An arginine stands on an exposed strand of a type II toxin-antitoxin system RelE/ParE family toxin from Paraburkholderia. An 86-residue minibinder is modelled around it, with two acidic side chains reaching for its charge and a tryptophan lying against it. Every structure and every effect on binding described here is computed, not measured.

The target: MTIVSFACRDTAALFAGRRIPRFVAIEAAAMRKLQQVHAAVTLSFLRVQGRRLEPSNGDLAGSYSIRINGQWRICFDFANGEASQVRIIDYH

The starting binder: QEEEYEVVDAMWLDKIDDPEGDAILVHLDNGQTFEINLSDYEDDPLGKKLLKLVKKADEGEDNEEIEEEIDELMFKIAEKVLKKLQ

Folding the sequences together gives this model.
Amino acid sequence: MTIVSFACRDTAALFAGRRIPRFVAIEAAAMRKLQQVHAAVTLSFLRVQGRRLEPSNGDLAGSYSIRINGQWRICFDFANGEASQVRIIDYH
Amino acid sequence: QEEEYEVVDAMWLDKIDDPEGDAILVHLDNGQTFEINLSDYEDDPLGKKLLKLVKKADEGEDNEEIEEEIDELMFKIAEKVLKKLQ
């Protein structure tokens, strides 16, 4: 379980299963991607090294976004296995 | 010996604080995730198609069919990478 807070009331309501008028067009895609963020135990940065998956070195904490489409993104901060300040934003 | 896993999802991930760029975040059927740096696949035919299509979508030539093709390309790249590891 990784989502601990939202920075956007509408994003929180969408994740809770409510229909949000401004997100109707992206509702299914946004919900699926939010659930993937929430289900991840750790945002893992394994990388390919030869014939193996190996952990990335370095600090995984930071700000990230997941693409929904050309207009919309899911943005969040990640630290200590937790996604915080989660919000769907208009990239334009 | 390594177990065989399957890709269940592939999503485009931006690292906002790291300008080295975008990655495909891959979710496996065992619950693990890993990332594929898109810069490592700029010369791969699937990577070239993906990057071109995403650029078009982000510039305004976007629709459901293009987004489905983008998702398919990311999924194919993820499967190709995983197959080489197993």

That arginine is the target's Arg67. Substitutions are always in the binder, and the partners they touch belong to the target. Each mutant is compared with the template, the best design so far, and is dropped unless it improves on it.

What do Asp17Ala and Leu85Ile do? Asp17 grazes Ser63, while Leu85, near the binder's end, rests on Arg51, Arg52 and Leu53. Predicted affinity holds steady. Ala17 stays peripheral, and Ile85 keeps those partners and adds Val48, apparently to little benefit.

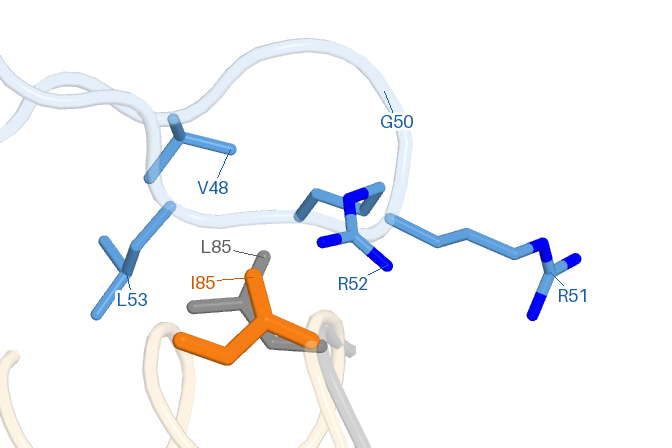
Leu85Ile near target Val48 and Arg51 to Leu53, with the old side chain gray, the new one orange and target residues blue. Here and below, any dashes link polar atoms that lie close in one sampled model; a bond that most other predictions lack is treated as absent in the text.

How about Leu25Pro with Leu85Tyr? Leu25 sits in the binder's second strand, against Leu43. Predicted affinity decreases sharply. Pro25 meets Phe45 instead, Tyr85 leaves both arginines, and binder His27 loses its hydrogen bond to Gln36. Proline may distort the strand, though the tyrosine could share the blame.

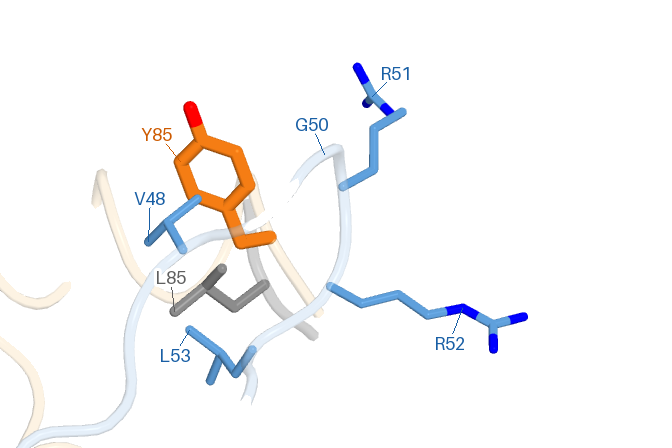
Leu85Tyr beside target Val48 and Arg51 to Leu53.

What follows from Thr33Ala and Glu35Val? Both lie in the third strand, where Thr33 hydrogen-bonds to the backbone of Ser44 and Glu35 pairs backbones with Leu46. Predicted affinity increases, and this mutant becomes the template. Ala33 pairs with Thr42 and Ser44, while Val35 pairs with Ser44 and Leu46 and leans on Phe45. Together they seem to zip the strands more closely.

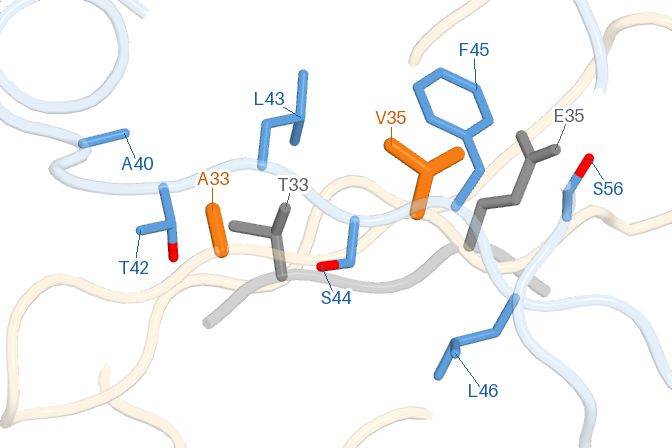
Thr33Ala and Glu35Val along target Thr42 to Leu46.

And Lys15Pro with Gln32Glu? Lys15, in the first strand, lies against Tyr64, and Gln32 only brushes Thr42. Here predicted affinity decreases. Both contacts survive, so they explain little, but proline lacks a backbone NH and may suit this strand poorly.

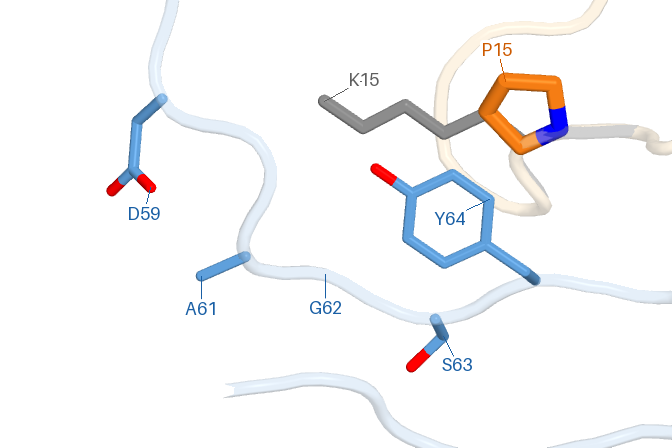
Lys15Pro near target Asp59 and Tyr64.

What happens with Ala33Leu and Leu85Lys? Ala33 pairs with Thr42 and Ser44, and Leu85 now touches Leu46 and Leu53. The result is a decrease in predicted affinity. Lys85 gains hydrogen bonds to the backbones of Arg51 and Arg52, but Leu33 gives up its strand pairing and contacts Ala40. Leucine may be too bulky where the backbones meet.

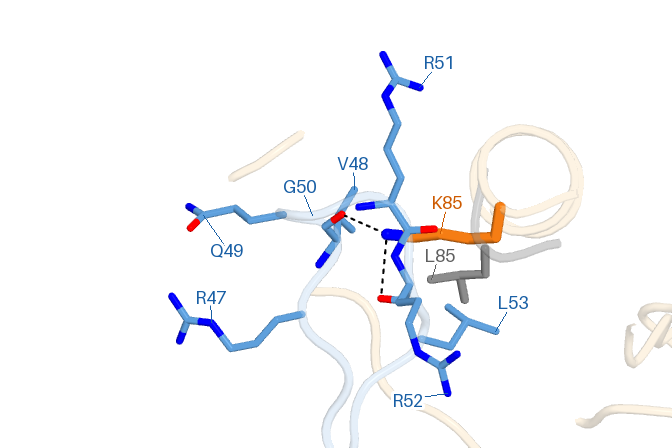
Leu85Lys near target Val48 and Arg51 to Leu53, with the old binder laid onto the new pose.

Where do Leu13Asn and Val35Ile lead? Leu13 nestles among Tyr64, Ile66 and Phe76, and Val35 pairs with Ser44 and Leu46. Predicted affinity decreases and the binder shifts. Asn13 hydrogen-bonds to the backbone of Ser65 but leaves both aromatic rings, while Ile35 keeps only Phe45. Lost hydrophobic contact and lost pairing are both plausible causes.

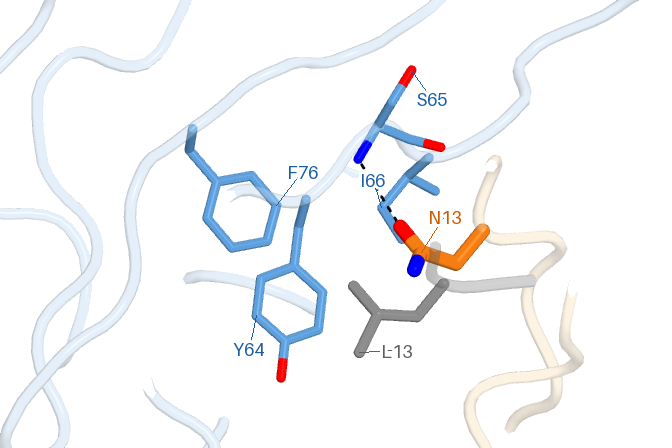
Leu13Asn among target Tyr64, Ser65, Ile66 and Phe76.

What of Trp12Asp and His27Thr? Trp12 pairs backbones with Arg67 and lies against it, and His27 both touches and hydrogen-bonds to Gln36. This pair decreases predicted affinity. Asp12 keeps its contacts but forms no salt bridge, and Thr27 retains only the hydrogen bond. Both smaller side chains probably cover less of the target.

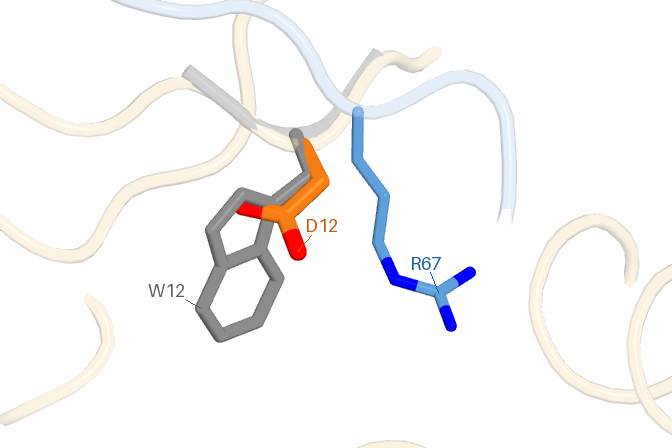
Trp12Asp beside target Arg67.

How does Lys15Pro fare alongside Glu20Asp? Lys15 rests on Tyr64, and the loop residue Glu20 has no lasting partner. Again predicted affinity decreases. Pro15 still touches Tyr64 and Asp20 stays free, but binder Ala33 loses its bond to Thr42. The proline, common to both of these mutants, is the likelier cause.

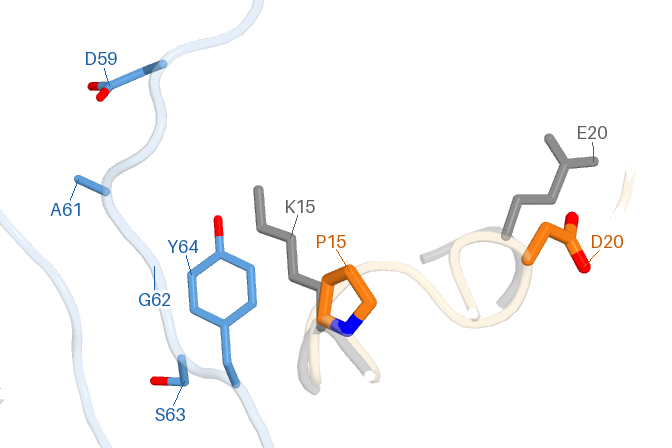
Lys15Pro and Glu20Asp, with target Asp59 and Ala61 to Tyr64.

What comes of Asp14Thr with Leu85Ile? Asp14 pairs backbones with Ser65, and Leu85 touches Leu46 and Leu53. Predicted affinity increases, making this the new template. Thr14 keeps the same pairing and Ile85 has no steady partner, so contacts do not explain the gain. Threonine's branched side chain favors strands and may steady this one, although its effect is not isolated.

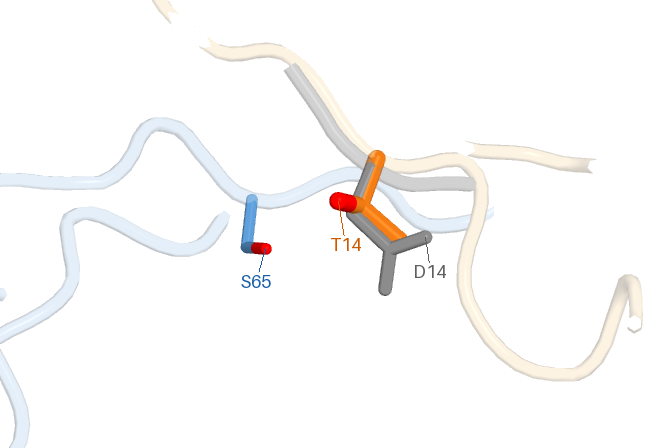
Asp14Thr beside target Ser65.

What about Asp9Asn and Glu67Thr? Asp9 forms a salt bridge with the target's Arg32 and touches Gln36. Binder Glu67, on the second helix, bridges to target Arg67, touches Asn69 and bonds to the backbone of Gly70. Predicted affinity decreases, and the pose moves. Asn9 hydrogen-bonds to Gln36, while Thr67 scarcely reaches the target. Losing the salt bridges probably matters.

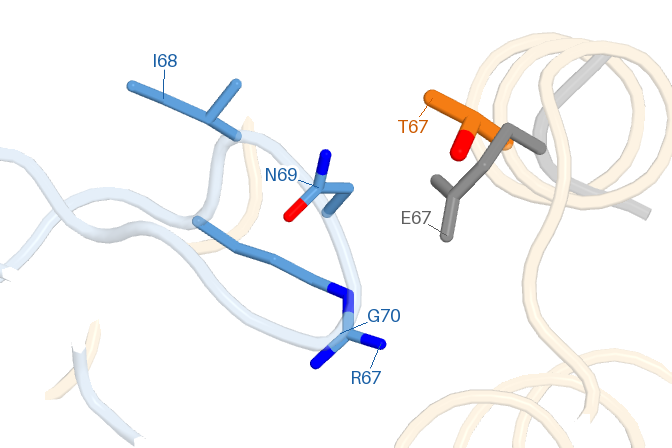
Glu67Thr near target Arg67 to Gly70.

How do His27Phe and Gln32Glu compare with the template? His27 hydrogen-bonds to Gln36, and Gln32 skims Thr42. Predicted affinity is essentially unchanged. Glu32 remains marginal, while Phe27 spreads over Gln36, Val37 and Ala40, perhaps making up in packing for the lost hydrogen bond.

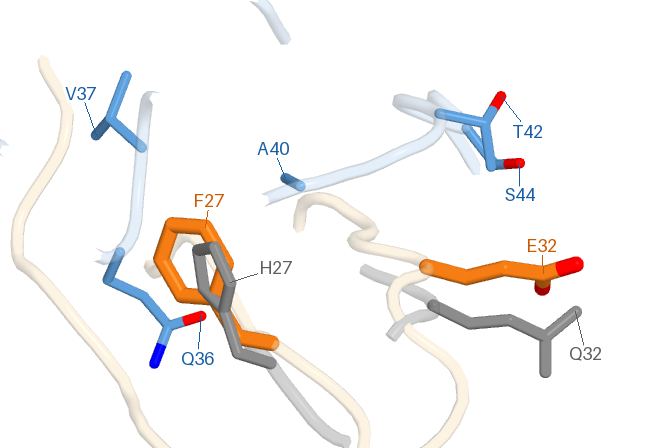
His27Phe and Gln32Glu near target Gln36, Val37, Ala40 and Thr42.

What if Asp9Asn comes with Thr14Leu? Asp9 bridges to Arg32, and Thr14 pairs with Ser65. A large decrease in predicted affinity follows. Asn9 again bonds to Gln36 and Leu14 keeps its pairing, but the binder shifts and its Trp12 lets go of Arg67. Losing a charge anchor and a strand-favoring residue together may unsettle the first strand.

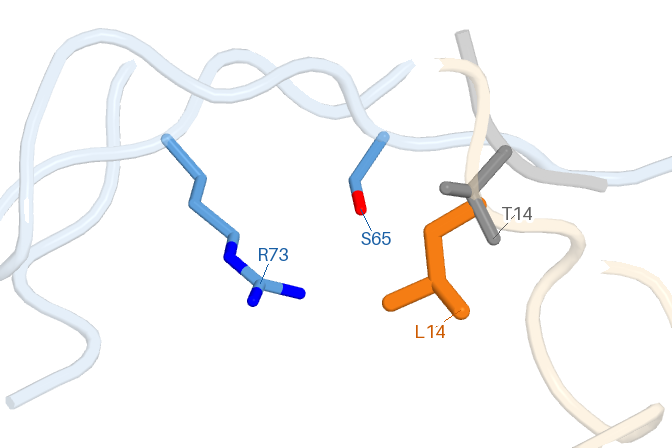
Thr14Leu near target Ser65 and Arg73.

What is the effect of Gly21Leu and Val54Phe? Gly21 is in a loop with no steady partner, while Val54, on the first helix, touches Arg67. Predicted affinity decreases. Neither new residue holds a contact, and binder Glu67 loses Asn69 and Gly70. The ring may not fit here, or the loop may need glycine's flexibility.

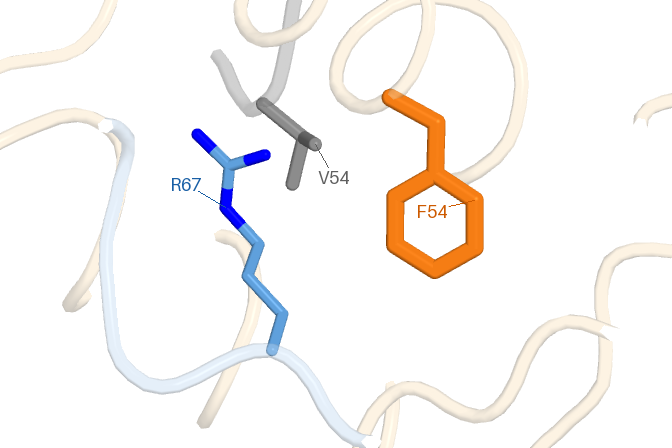
Val54Phe near target Arg67.

And Met11Phe with Glu20Ser? Met11 lies among Lys33, Gln36 and Ile66, and Glu20 is free. The mutant shows a decrease in predicted affinity. Phe11 keeps the same neighbors and Ser20 gains none, but binder Asp62 loses its bond to Gly70. Flexible methionine may fit better than a rigid ring.

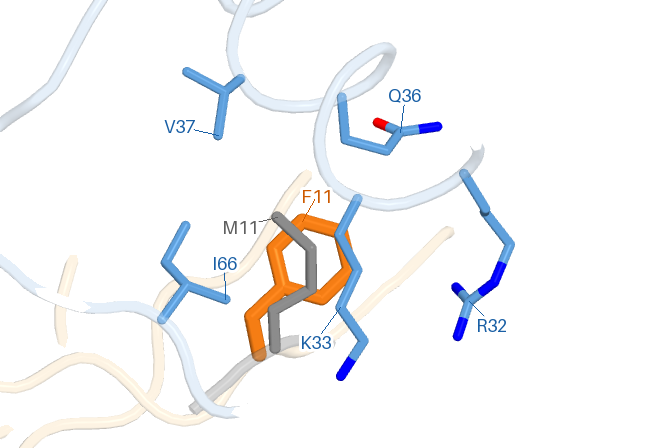
Met11Phe among target Lys33, Gln36, Val37 and Ile66.

How does His27Phe do with Asp18Asn? His27 bonds to Gln36, and Asp18 has no regular partner. Predicted affinity stays about level. Asn18 is also free, and Phe27 again covers Gln36, Val37 and Ala40, suggesting that either ring serves.

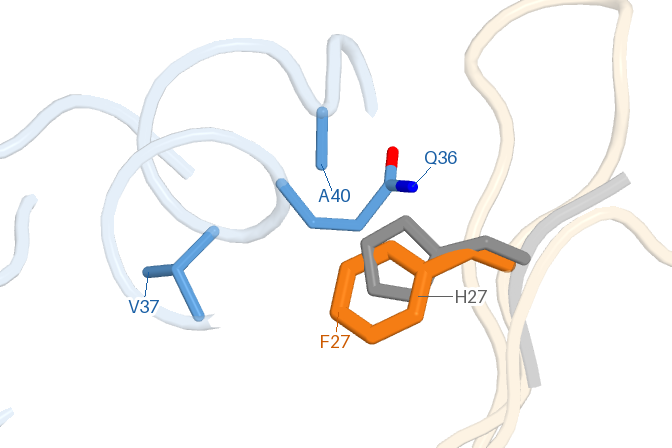
His27Phe against target Gln36, Val37 and Ala40.

What do Asp9Leu and Ile70Val bring? Asp9 holds Arg32, and Ile70 just grazes Arg67. They decrease predicted affinity. Val70 remains marginal, Leu9 keeps only Gln36, and the third strand loses bonds to Val41 and Thr42. Every mutant that removes Asp9 fares worse, which points to its salt bridge.

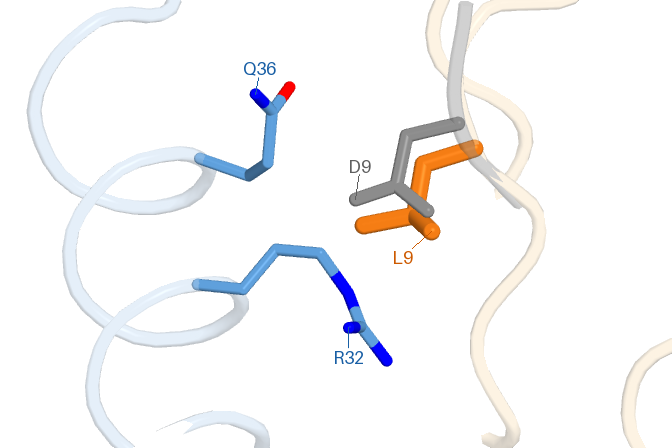
Asp9Leu near target Arg32 and Gln36.

What changes with Thr14Ser and Asp18Tyr? Thr14 pairs with Ser65, and Asp18 is unengaged. Predicted affinity decreases. Ser14 keeps the pairing and Tyr18 finds no partner, while binder Leu13 loses Ile66 and Ala33 loses Ser44. This fits a preference for branching at position 14, though the tyrosine may contribute.

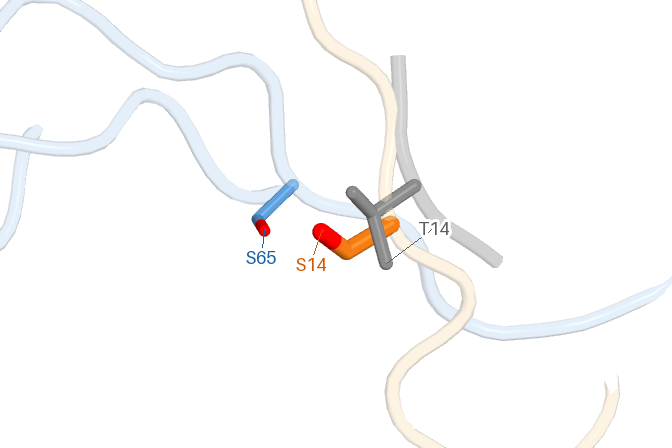
Thr14Ser beside target Ser65.

How about Glu20Lys and Lys84Leu? Neither original residue holds on to the target in this template. Predicted affinity barely moves. The replacements make no steady contact either, which probably explains the tolerance.

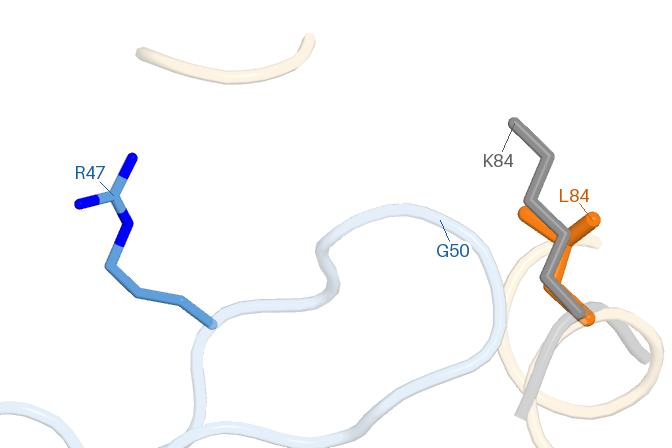
Lys84Leu, with target Arg47 and Gly50.

What results from Ile16Val and Glu20His? Ile16, just past the first strand, pairs backbones with Ser63 and touches Tyr64, while Glu20 is free. There is no real change in predicted affinity. Val16 preserves those contacts and His20 adds none, so a slightly smaller branched residue seems sufficient.

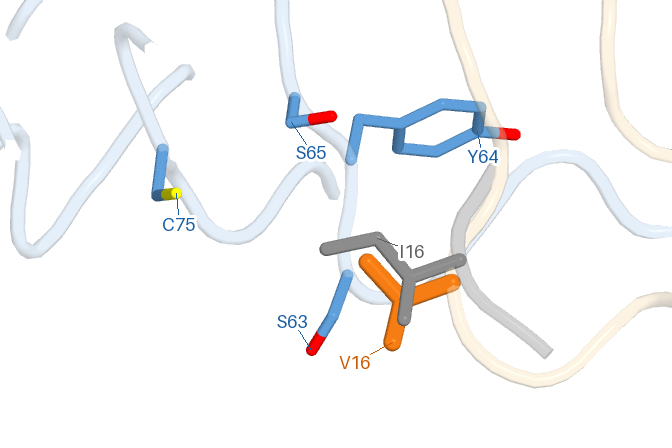
Ile16Val near target Ser63, Tyr64, Ser65 and Cys75.

The best design carries Asp14Thr, Thr33Ala, Glu35Val and Leu85Ile. Its predicted affinity is far higher than the starting binder's, and its interface is modelled with confidence.

The final binder: QEEEYEVVDAMWLTKIDDPEGDAILVHLDNGQAFVINLSDYEDDPLGKKLLKLVKKADEGEDNEEIEEEIDELMFKIAEKVLKKIQ

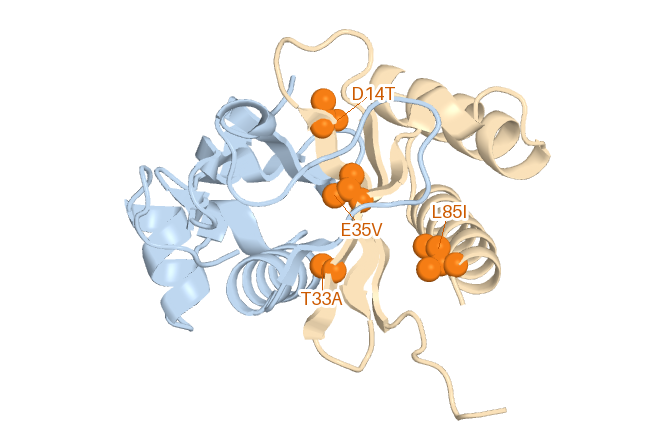
The whole final complex, with the target pale blue, the binder pale orange and side chains that differ from the start as orange spheres.

The predictions favor a binder that pairs backbones with two stretches of this target, Ser63 to Arg67 and Val41 to Ser44. Along the first, they prefer flexible methionine at binder position 11, tryptophan at 12, hydrophobic leucine at 13, branched threonine at 14, and isoleucine or valine at 16. Along the second, they favor a small alanine at 33, which arrived together with valine at 35, although that valine holds no steady contact in the final model.

Acidic side chains complete the modelled grip: binder Asp9 meets target Arg32, Asp58 meets Arg67 and Arg73, and Glu67 meets Arg67. Position 27 accepts histidine or phenylalanine, and position 20 appears permissive. Since substitutions came in pairs, these preferences are inferences, but the predictions argue against proline in the strands, extra bulk at 33 or 54, and removing the acids that face the target's arginines.